The target is a CsgH-like domain-containing protein from Methylobacteriaceae, and the sequence may be one domain of it. CsgH proteins are known for restraining the assembly of curli amyloid fibers. Every structure here, and every verdict on binding, comes out of a computer model; nothing was measured at the bench.

Target sequence: MTMPGDISPLPIVCVMSEHRQGSQLRVEAEIRSNRPQSGRYRLLVMKQGPSGSAQVSQQSEFSLVPGSAVRVEGLSFSLEPYGRYRARLSVRAGDAEYACEREGPDGSGSL

The binder is a 65-residue minibinder, and the incumbent at the outset is this starting design: GYLTLRIAFADVDDEDRDVNGVTITYRKRRDDGVTRYTATLKRGDLEVTIDTDDPNHVFWVTFPL

The predicted pose of the binder on its target:
């Protein structure tokens, strides 16, 4: 039973972030573990805008030593005004699967 | 270090390239009257696939060396 406010120890934690510079957008991810891990990840980014759409995937094997991280540098792409993206990182390690999702751009209601 | 490649589809026919150990396969196809463009980039275990209907989209792909 987990008390409110406790962080459950997961074998793998992933997080995604975005970086913007003008009309360029990069979605990157990080996979962390306090245990030795190896497996495979897939980052899928789908973008949609008035002039068209794109689907981009990036996949690789990975291995982690305890206390380290795997950085998924991601992709930089043009994002037109009112363009949107959705991203999903899937991670398989051992018998387990993990996923992170993100939509954006952040603060894009004014785009 | 890192290698960052700029991928765009304007003025590109079907072809294969090799850039510093990254293989890049460009393909064009017609899908129900719309032209779609794909690029598959591979180095070691890392594989990136781009599929778009806009030849003016530009992508930057980063590979660790």
């Amino acid at each position: 039973m987990t008390m409110p406010g406790d962080i459950s120890p997961l074998p793998i934690v992933c997080v995604m972030s975005e970086h913007r510079q003008g009309s360029q957008l990069r979605v990157e991810a990080e996979i962390r573990s306090n245990r030795p891990q190896s497996g495979r990840y897939r980052l899928l980014v789908m973008k949609q805008g008035p002039s068209g759409s794109a689907q981009v995937s990036q996949q690789s094997e990975f291995s982690l030593v305890p206390g380290s991280a795997v950085r998924v540098e991601g992709l930089s792409f043009s994002l037109e005004p009112y363009g949107r993206y959705r991203a999903r990182l899937s991670v398989r390690a051992g018998d387990a699967e993990y996923a992170c999702e993100r939509e954006g751009p952040d603060g894009s209601g004014s785009l | 270090g890192y290698l960052t490649l700029r991928i765009a589809f304007a003025d590109v026919d079907d072809e294969d390239r090799d850039v510093n150990g990254v293989t890049i396969t460009y393909r064009k196809r017609r899908d129900d009257g719309v032209t779609r463009y794909t690029a598959t980039l591979k180095r070691g275990d890392l594989e990136v696939t781009i599929d778009t209907d806009d030849p003016n989209h530009v992508f930057w792909v980063t590979f660790p060396l």

The site is a sheet surface on the target. One strand, from about Gly52 to Glu61, offers small and polar residues around Val56. Beside it, Leu75 to Ser78 include the aromatic Phe77, while Lys47, Glu61, Glu73 and Glu80 bring charge to the edges. The binder's strand 5 (Leu46 to Thr52) pairs backbone to backbone with the first target strand, and Trp60 on its strand 6 pairs with the target's Ser76. Binder Ile50 lies against Val56, and binder Phe59 covers Ala54, Val56 and Phe77.

## Trial 1: D45S, L46F, I50R

With these three swaps together, the design is a far poorer predicted binder, and the incumbent stays. In the incumbent, Asp45 sits in a loop near the like-charged Glu61 of the target, Leu46 lies on Gln58 and Ser60, and Ile50 meets Val56. The model finds no dependable placement for the variant, so no new contacts can be read. A likely contributor is I50R, which puts a charge where a greasy side chain met Val56, but the trial doesn't separate the three.

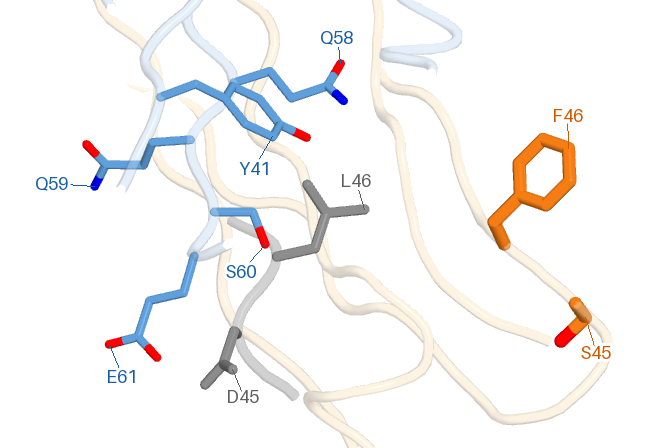
L46F and D45S near target residues Gln58, Ser60 and Glu61, with the old side chains gray, the new ones orange and the target's residues blue, the variant being laid onto the earlier design's pose. These views use one predicted model apiece and draw its polar contacts as dashes; the description keeps to bonds found in a majority of the models.

## Trial 2: L46K, W60Y

This pair is a better predicted binder and becomes the new incumbent, carrying Lys46 and Tyr60 forward. The contacts hardly change: position 46 on strand 5 still covers Gln58 and Ser60, and position 60 on strand 6 still covers Gln24 and Ser76 while keeping its backbone pairing with Ser76. Lysine may simply suit the polar Gln58 and Ser60 better than leucine does, though the contacts don't show which swap helps.

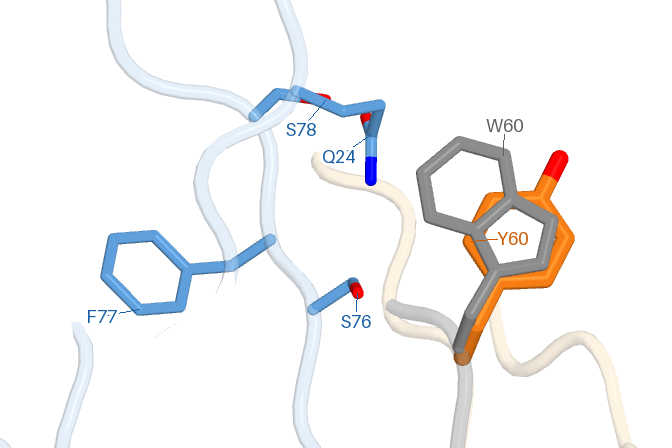
W60Y beside target residues Gln24, Ser76, Phe77 and Ser78.

## Trial 3: R36E, F59E

Together these swaps make a poorer predicted binder, so the incumbent stays. Arg36, on strand 4, only grazes Ser53, and Glu36 has no lasting contact. Glu59 gains a salt bridge with the target's Lys47 and hydrogen bonds to Ser78, and keeps touching Val56 and Phe77, but it loses Ala54. Elsewhere, Asp53 drops its hydrogen bonds with Ser53. The new polar contacts apparently don't repay what is lost, perhaps because a charge fits poorly against Val56 and Phe77.

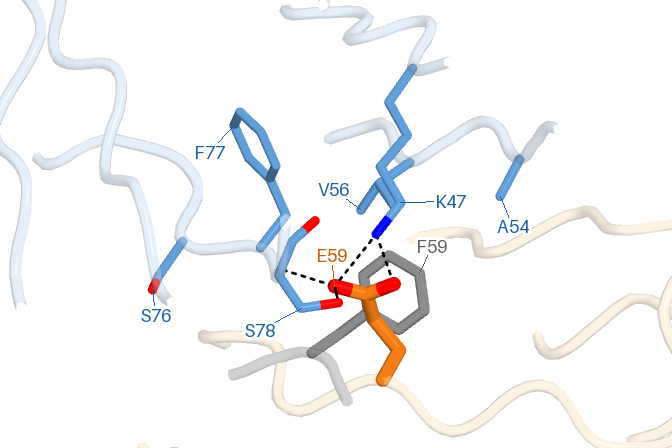
F59E beside target residues Lys47, Ala54, Val56, Phe77 and Ser78.

## Trial 4: Y2M, E47D

The result is about as good a predicted binder as the incumbent, which stays. Tyr2, on strand 1, brushes Glu73, and Met2 rests on it more fully. On strand 5, Glu47 has both a backbone pairing and a further hydrogen bond with Gln59. Asp47 keeps the pairing, gives up the other bond and forms a salt bridge with the target's Arg40. One polar contact replaces another, which fits the level outcome.

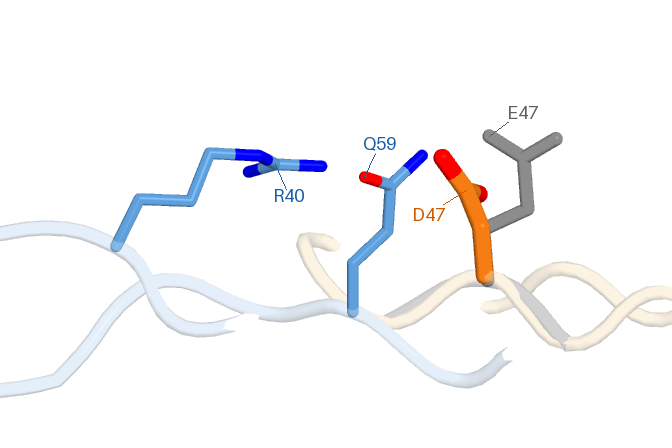
E47D beside target residues Arg40 and Gln59.

## Trial 5: R36K, E47D, D53R

This trio is a far poorer predicted binder, and the incumbent stays. Lys36 loses the slight touch on Ser53, and Asp47 keeps only its backbone pairing with Gln59. The largest change is in the loop at 53, where Asp53 pairs with Ser53 through its backbone and also bonds to the Ser53 backbone through its side chain; Arg53 merely skims that serine. E47D was tolerated in trial 4, so suspicion leans towards D53R, without proof.

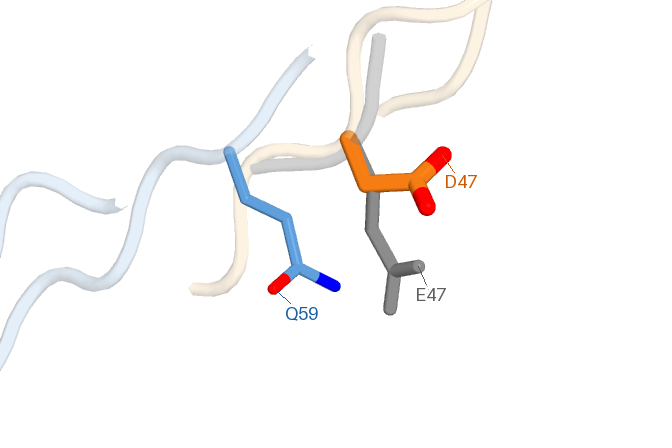
E47D beside target residue Gln59.

## Trial 6: V48I, I50R

Here the variant is a far poorer predicted binder; the incumbent remains. Val48 and Ile50 both sit on strand 5, the first against Gln58 and the second against Val56. Once again the modelled complex doesn't settle, leaving no contacts to compare. Arginine's charge beside Val56 is the likelier problem, since V48I is a small change between two greasy side chains.

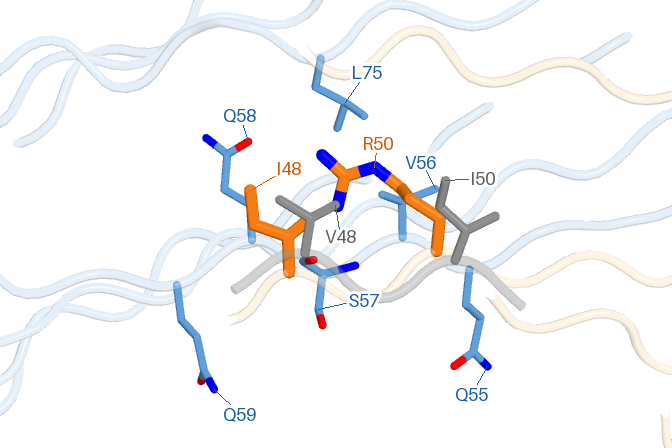
V48I and I50R near target residues Val56, Gln58 and Leu75, with the variant laid onto the earlier design's pose.

## Trial 7: D45G, D53E, F59K

These swaps yield a far poorer predicted binder, and the incumbent is kept. It has Asp45 hydrogen-bonded to Ser60 and resting on Glu61 despite their like charges, Asp53 bonded to Ser53, and Phe59 over Ala54, Val56 and Phe77. The variant has no reliable placement. Lysine at 59 would bring a charge to a largely greasy patch, a plausible cause, but three changes arrive at once.

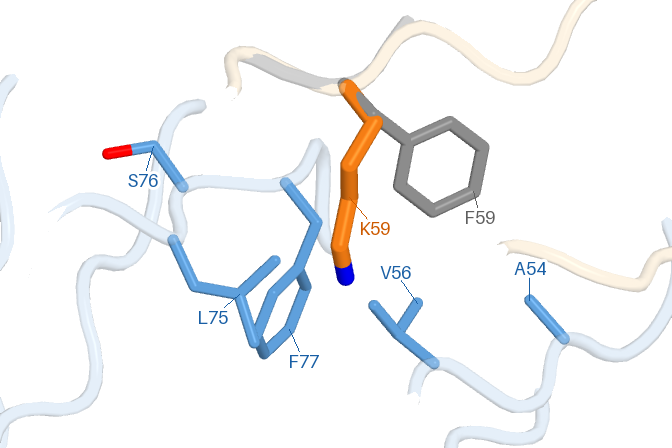
F59K near target residues Ala54, Val56 and Phe77, with the variant laid onto the earlier design's pose.

## Trial 8: K46S, F59H

The double swap is a far poorer predicted binder, so nothing is carried forward. Lys46 covers Gln58 and Ser60, whereas Ser46 has no lasting contact. Phe59 loses its whole greasy patch, and His59 does no more than skim Lys47. Both replacements are smaller and reach less of the target, which probably matters, though their shares can't be divided.

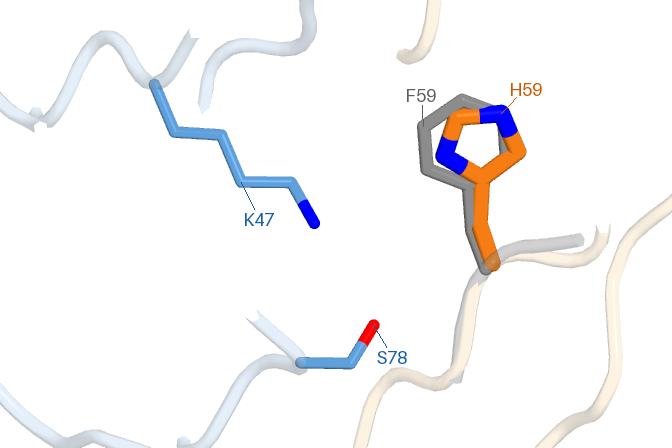
F59H beside target residues Lys47 and Ser78, with the old binder laid onto the new pose.

## Trial 9: V48I, I50A

This variant is a poorer predicted binder than the incumbent, which stays. Ile48 covers Gln58 just as Val48 does. Ala50 only skims Gln55 and Val56, where Ile50 sits firmly on Val56. Around them, Arg36 gains a hydrogen bond to Ser53, but Lys46 leaves Gln58 and His57 loses its bond to Lys47. Alanine is probably too small to fill the space against Val56.

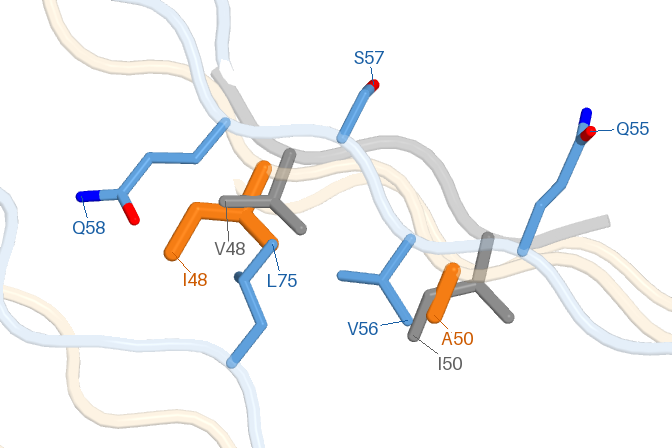
V48I and I50A beside target residues Gln55, Val56, Gln58 and Leu75.

## Trial 10: K46D, Y60W

The pair is a far poorer predicted binder, and the incumbent holds. The binder is now modelled in a different place: Asp46 lies on the target's Pro11 and forms a salt bridge with its Arg35, while Trp60 pairs with Cys14 and rests on Cys100 and Glu101. Trp60 was compatible with the original site in the starting design, so the reversed charge at 46 is the stronger suspect, though not an isolated one.

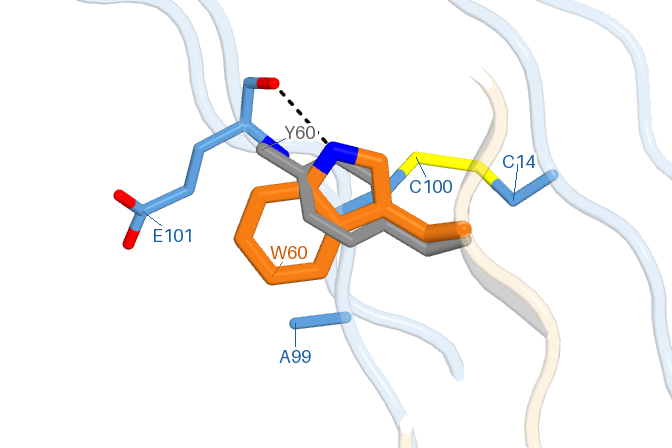
Y60W beside target residues Cys14, Cys100 and Glu101, with the old binder laid onto the new pose.

## Trial 11: T49I, V58I

Both swaps go forward, since together they give a better predicted binder and a new incumbent. Ile49, on strand 5, keeps the backbone pairing with Ser57 that Thr49 had. On strand 6, Val58 only skims its neighbors, while Ile58 has backbone hydrogen bonds with Gln24 and Ser78. Thr62 also comes to rest on Glu73. The new bonds come from the backbone, so the contacts don't say what the larger side chains contribute.

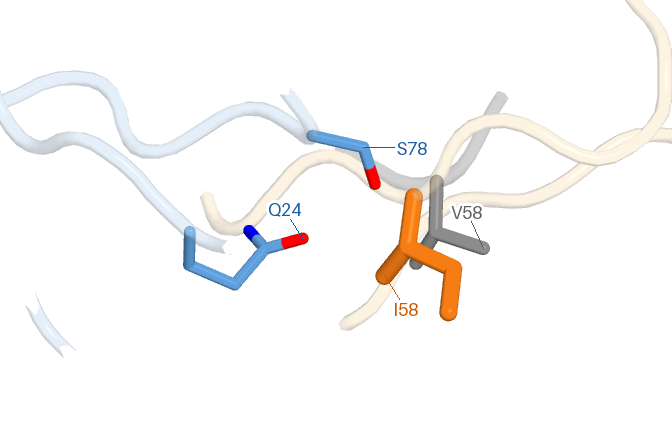
V58I beside target residues Gln24 and Ser78.

## Trial 12: D11G, H57D, P64R

As a set, these three are a better predicted binder and form the new incumbent. Residue 11 sits in a loop away from the target before and after, and residue 64 on strand 6 just brushes Glu73 either way. In the loop at 57, His57 touches Lys47 and Ser78 and hydrogen-bonds to Lys47 and Ser51; Asp57 forms a salt bridge with Lys47 and a hydrogen bond to Ser78. A negative charge facing Lys47 is a sensible reason for the gain, but not an isolated one.

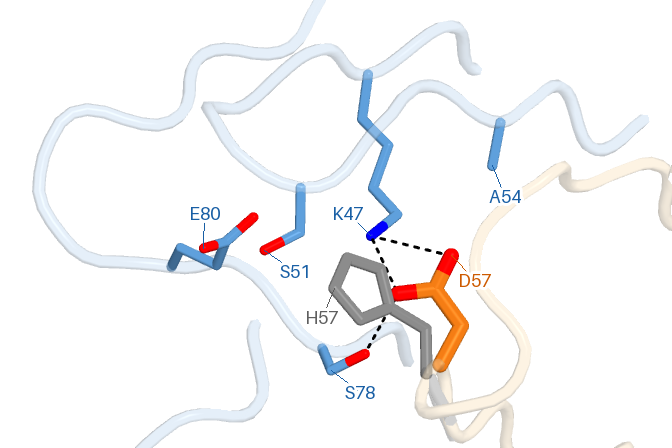
H57D beside target residues Lys47, Ser51 and Ser78.

## Trial 13: K46F, I50S, D54G

The outcome is a far poorer predicted binder, and the incumbent stays. Its Lys46 now has a salt bridge with Glu73 besides covering Gln58 and Ser60, Ile50 still meets Val56, and Asp54 sits in a loop near the like-charged Glu80. The model can't place the variant with any assurance. Phenylalanine can't make the salt bridge and serine is small and polar against Val56, so either could contribute.

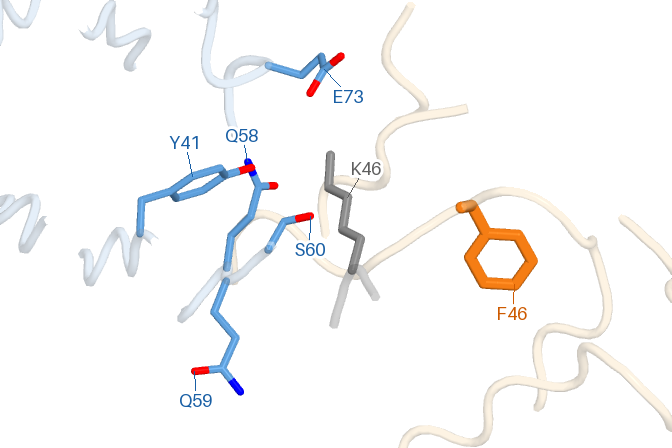
K46F near target residues Gln58, Ser60 and Glu73, with the variant laid onto the earlier design's pose.

## Trial 14: R36K, I49L

Little separates this variant from the incumbent as a predicted binder, and the incumbent stays. Lys36 gives up a faint touch on Ser53. Leu49 keeps the backbone pairing with Ser57, and Asp54 settles on Ser51. Leucine and isoleucine are alike in size and greasiness, which fits the even result.

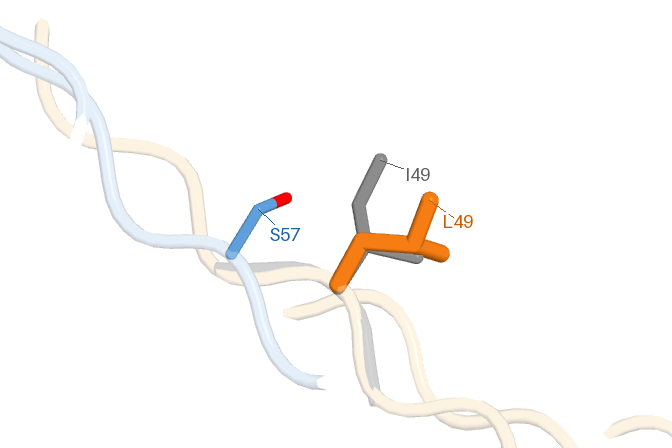
I49L beside target residue Ser57.

## Trial 15: D45Q, Y60R

This one, too, is about an equal predicted binder, and the incumbent is unchanged. Gln45 still rests on Glu61 but loses the hydrogen bond to Ser60. Arg60 gains a hydrogen bond to Gln24, still touches Ser76 and keeps the backbone pairing there. The surroundings of residue 60 are polar, so a long polar side chain is plausibly at home.

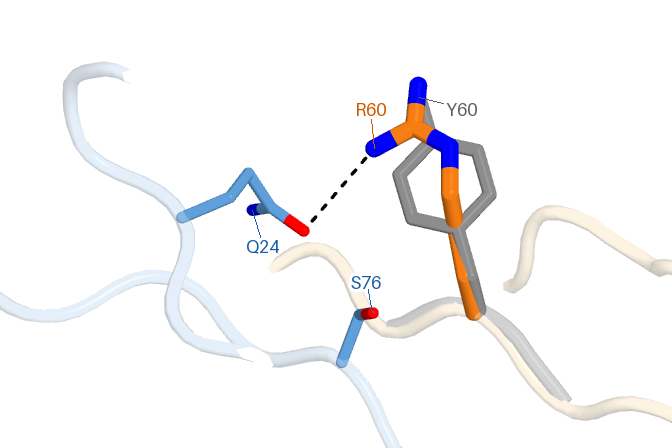
Y60R beside target residues Gln24 and Ser76.

## Trial 16: D51S, I58T

No clear change appears: the variant is a predicted binder on a par with the incumbent, which stays. Ser51 keeps the backbone pairing with Gln55, and Thr58 keeps every backbone bond to Gln24 and Ser78. Asp57 loses its bond to Ser78, while Asp54 gains contact with Ser51. With the backbone bonds intact, the even result is unsurprising.

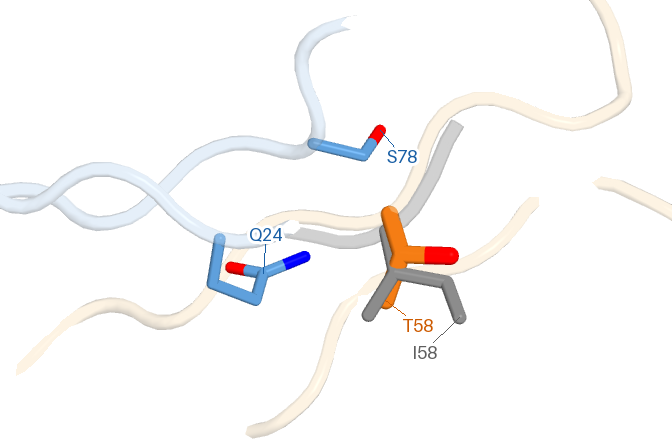
I58T beside target residues Gln24 and Ser78.

## The best design and what the target wants

The overall best is the incumbent from trial 12, a far better predicted binder than the starting design, with a confidently modelled interface. It carries L46K, W60Y, T49I, V58I, D11G, H57D and P64R.

Final design: GYLTLRIAFAGVDDEDRDVNGVTITYRKRRDDGVTRYTATLKRGDKEVIIDTDDPNDIFYVTFRL

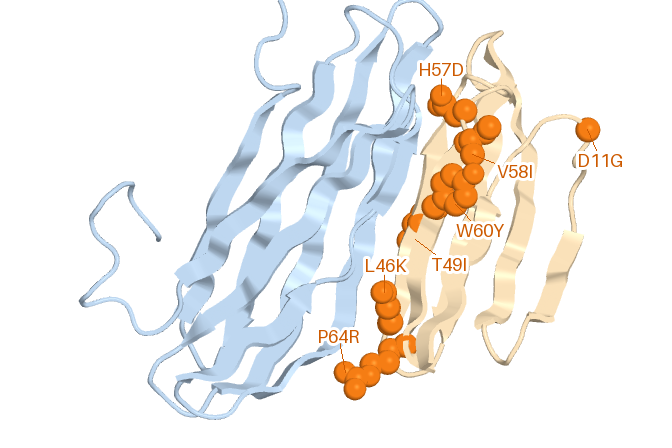
The whole final complex, with the target pale blue, the binder pale orange and the side chains that differ from the start shown as orange spheres.

The predictions favor a binder that keeps two greasy anchors. Position 50 wants a side chain of isoleucine's size against Val56; arginine, alanine and serine all appear in poorer variants. Position 59 wants phenylalanine over Ala54, Val56 and Phe77, and glutamate, lysine and histidine all coincide with losses, even when glutamate finds Lys47. Each of these swaps had company, so the case rests on repetition, not isolation.

Around the anchors, charge and polarity count. Lysine looks best at 46, near Gln58, Ser60 and Glu73; phenylalanine, serine and aspartate there all fall in far poorer variants. Aspartate at 57 suits Lys47, and aspartate at 53 is worth keeping for its bonds to Ser53, again with some doubt.

Other positions are more forgiving. Residues 47, 49, 51 and 58 pair through their backbones and accept certain side-chain changes, while 60 accepts tyrosine or arginine. What to avoid, on this evidence, is a charged or undersized side chain facing Val56, and a negative charge at 46.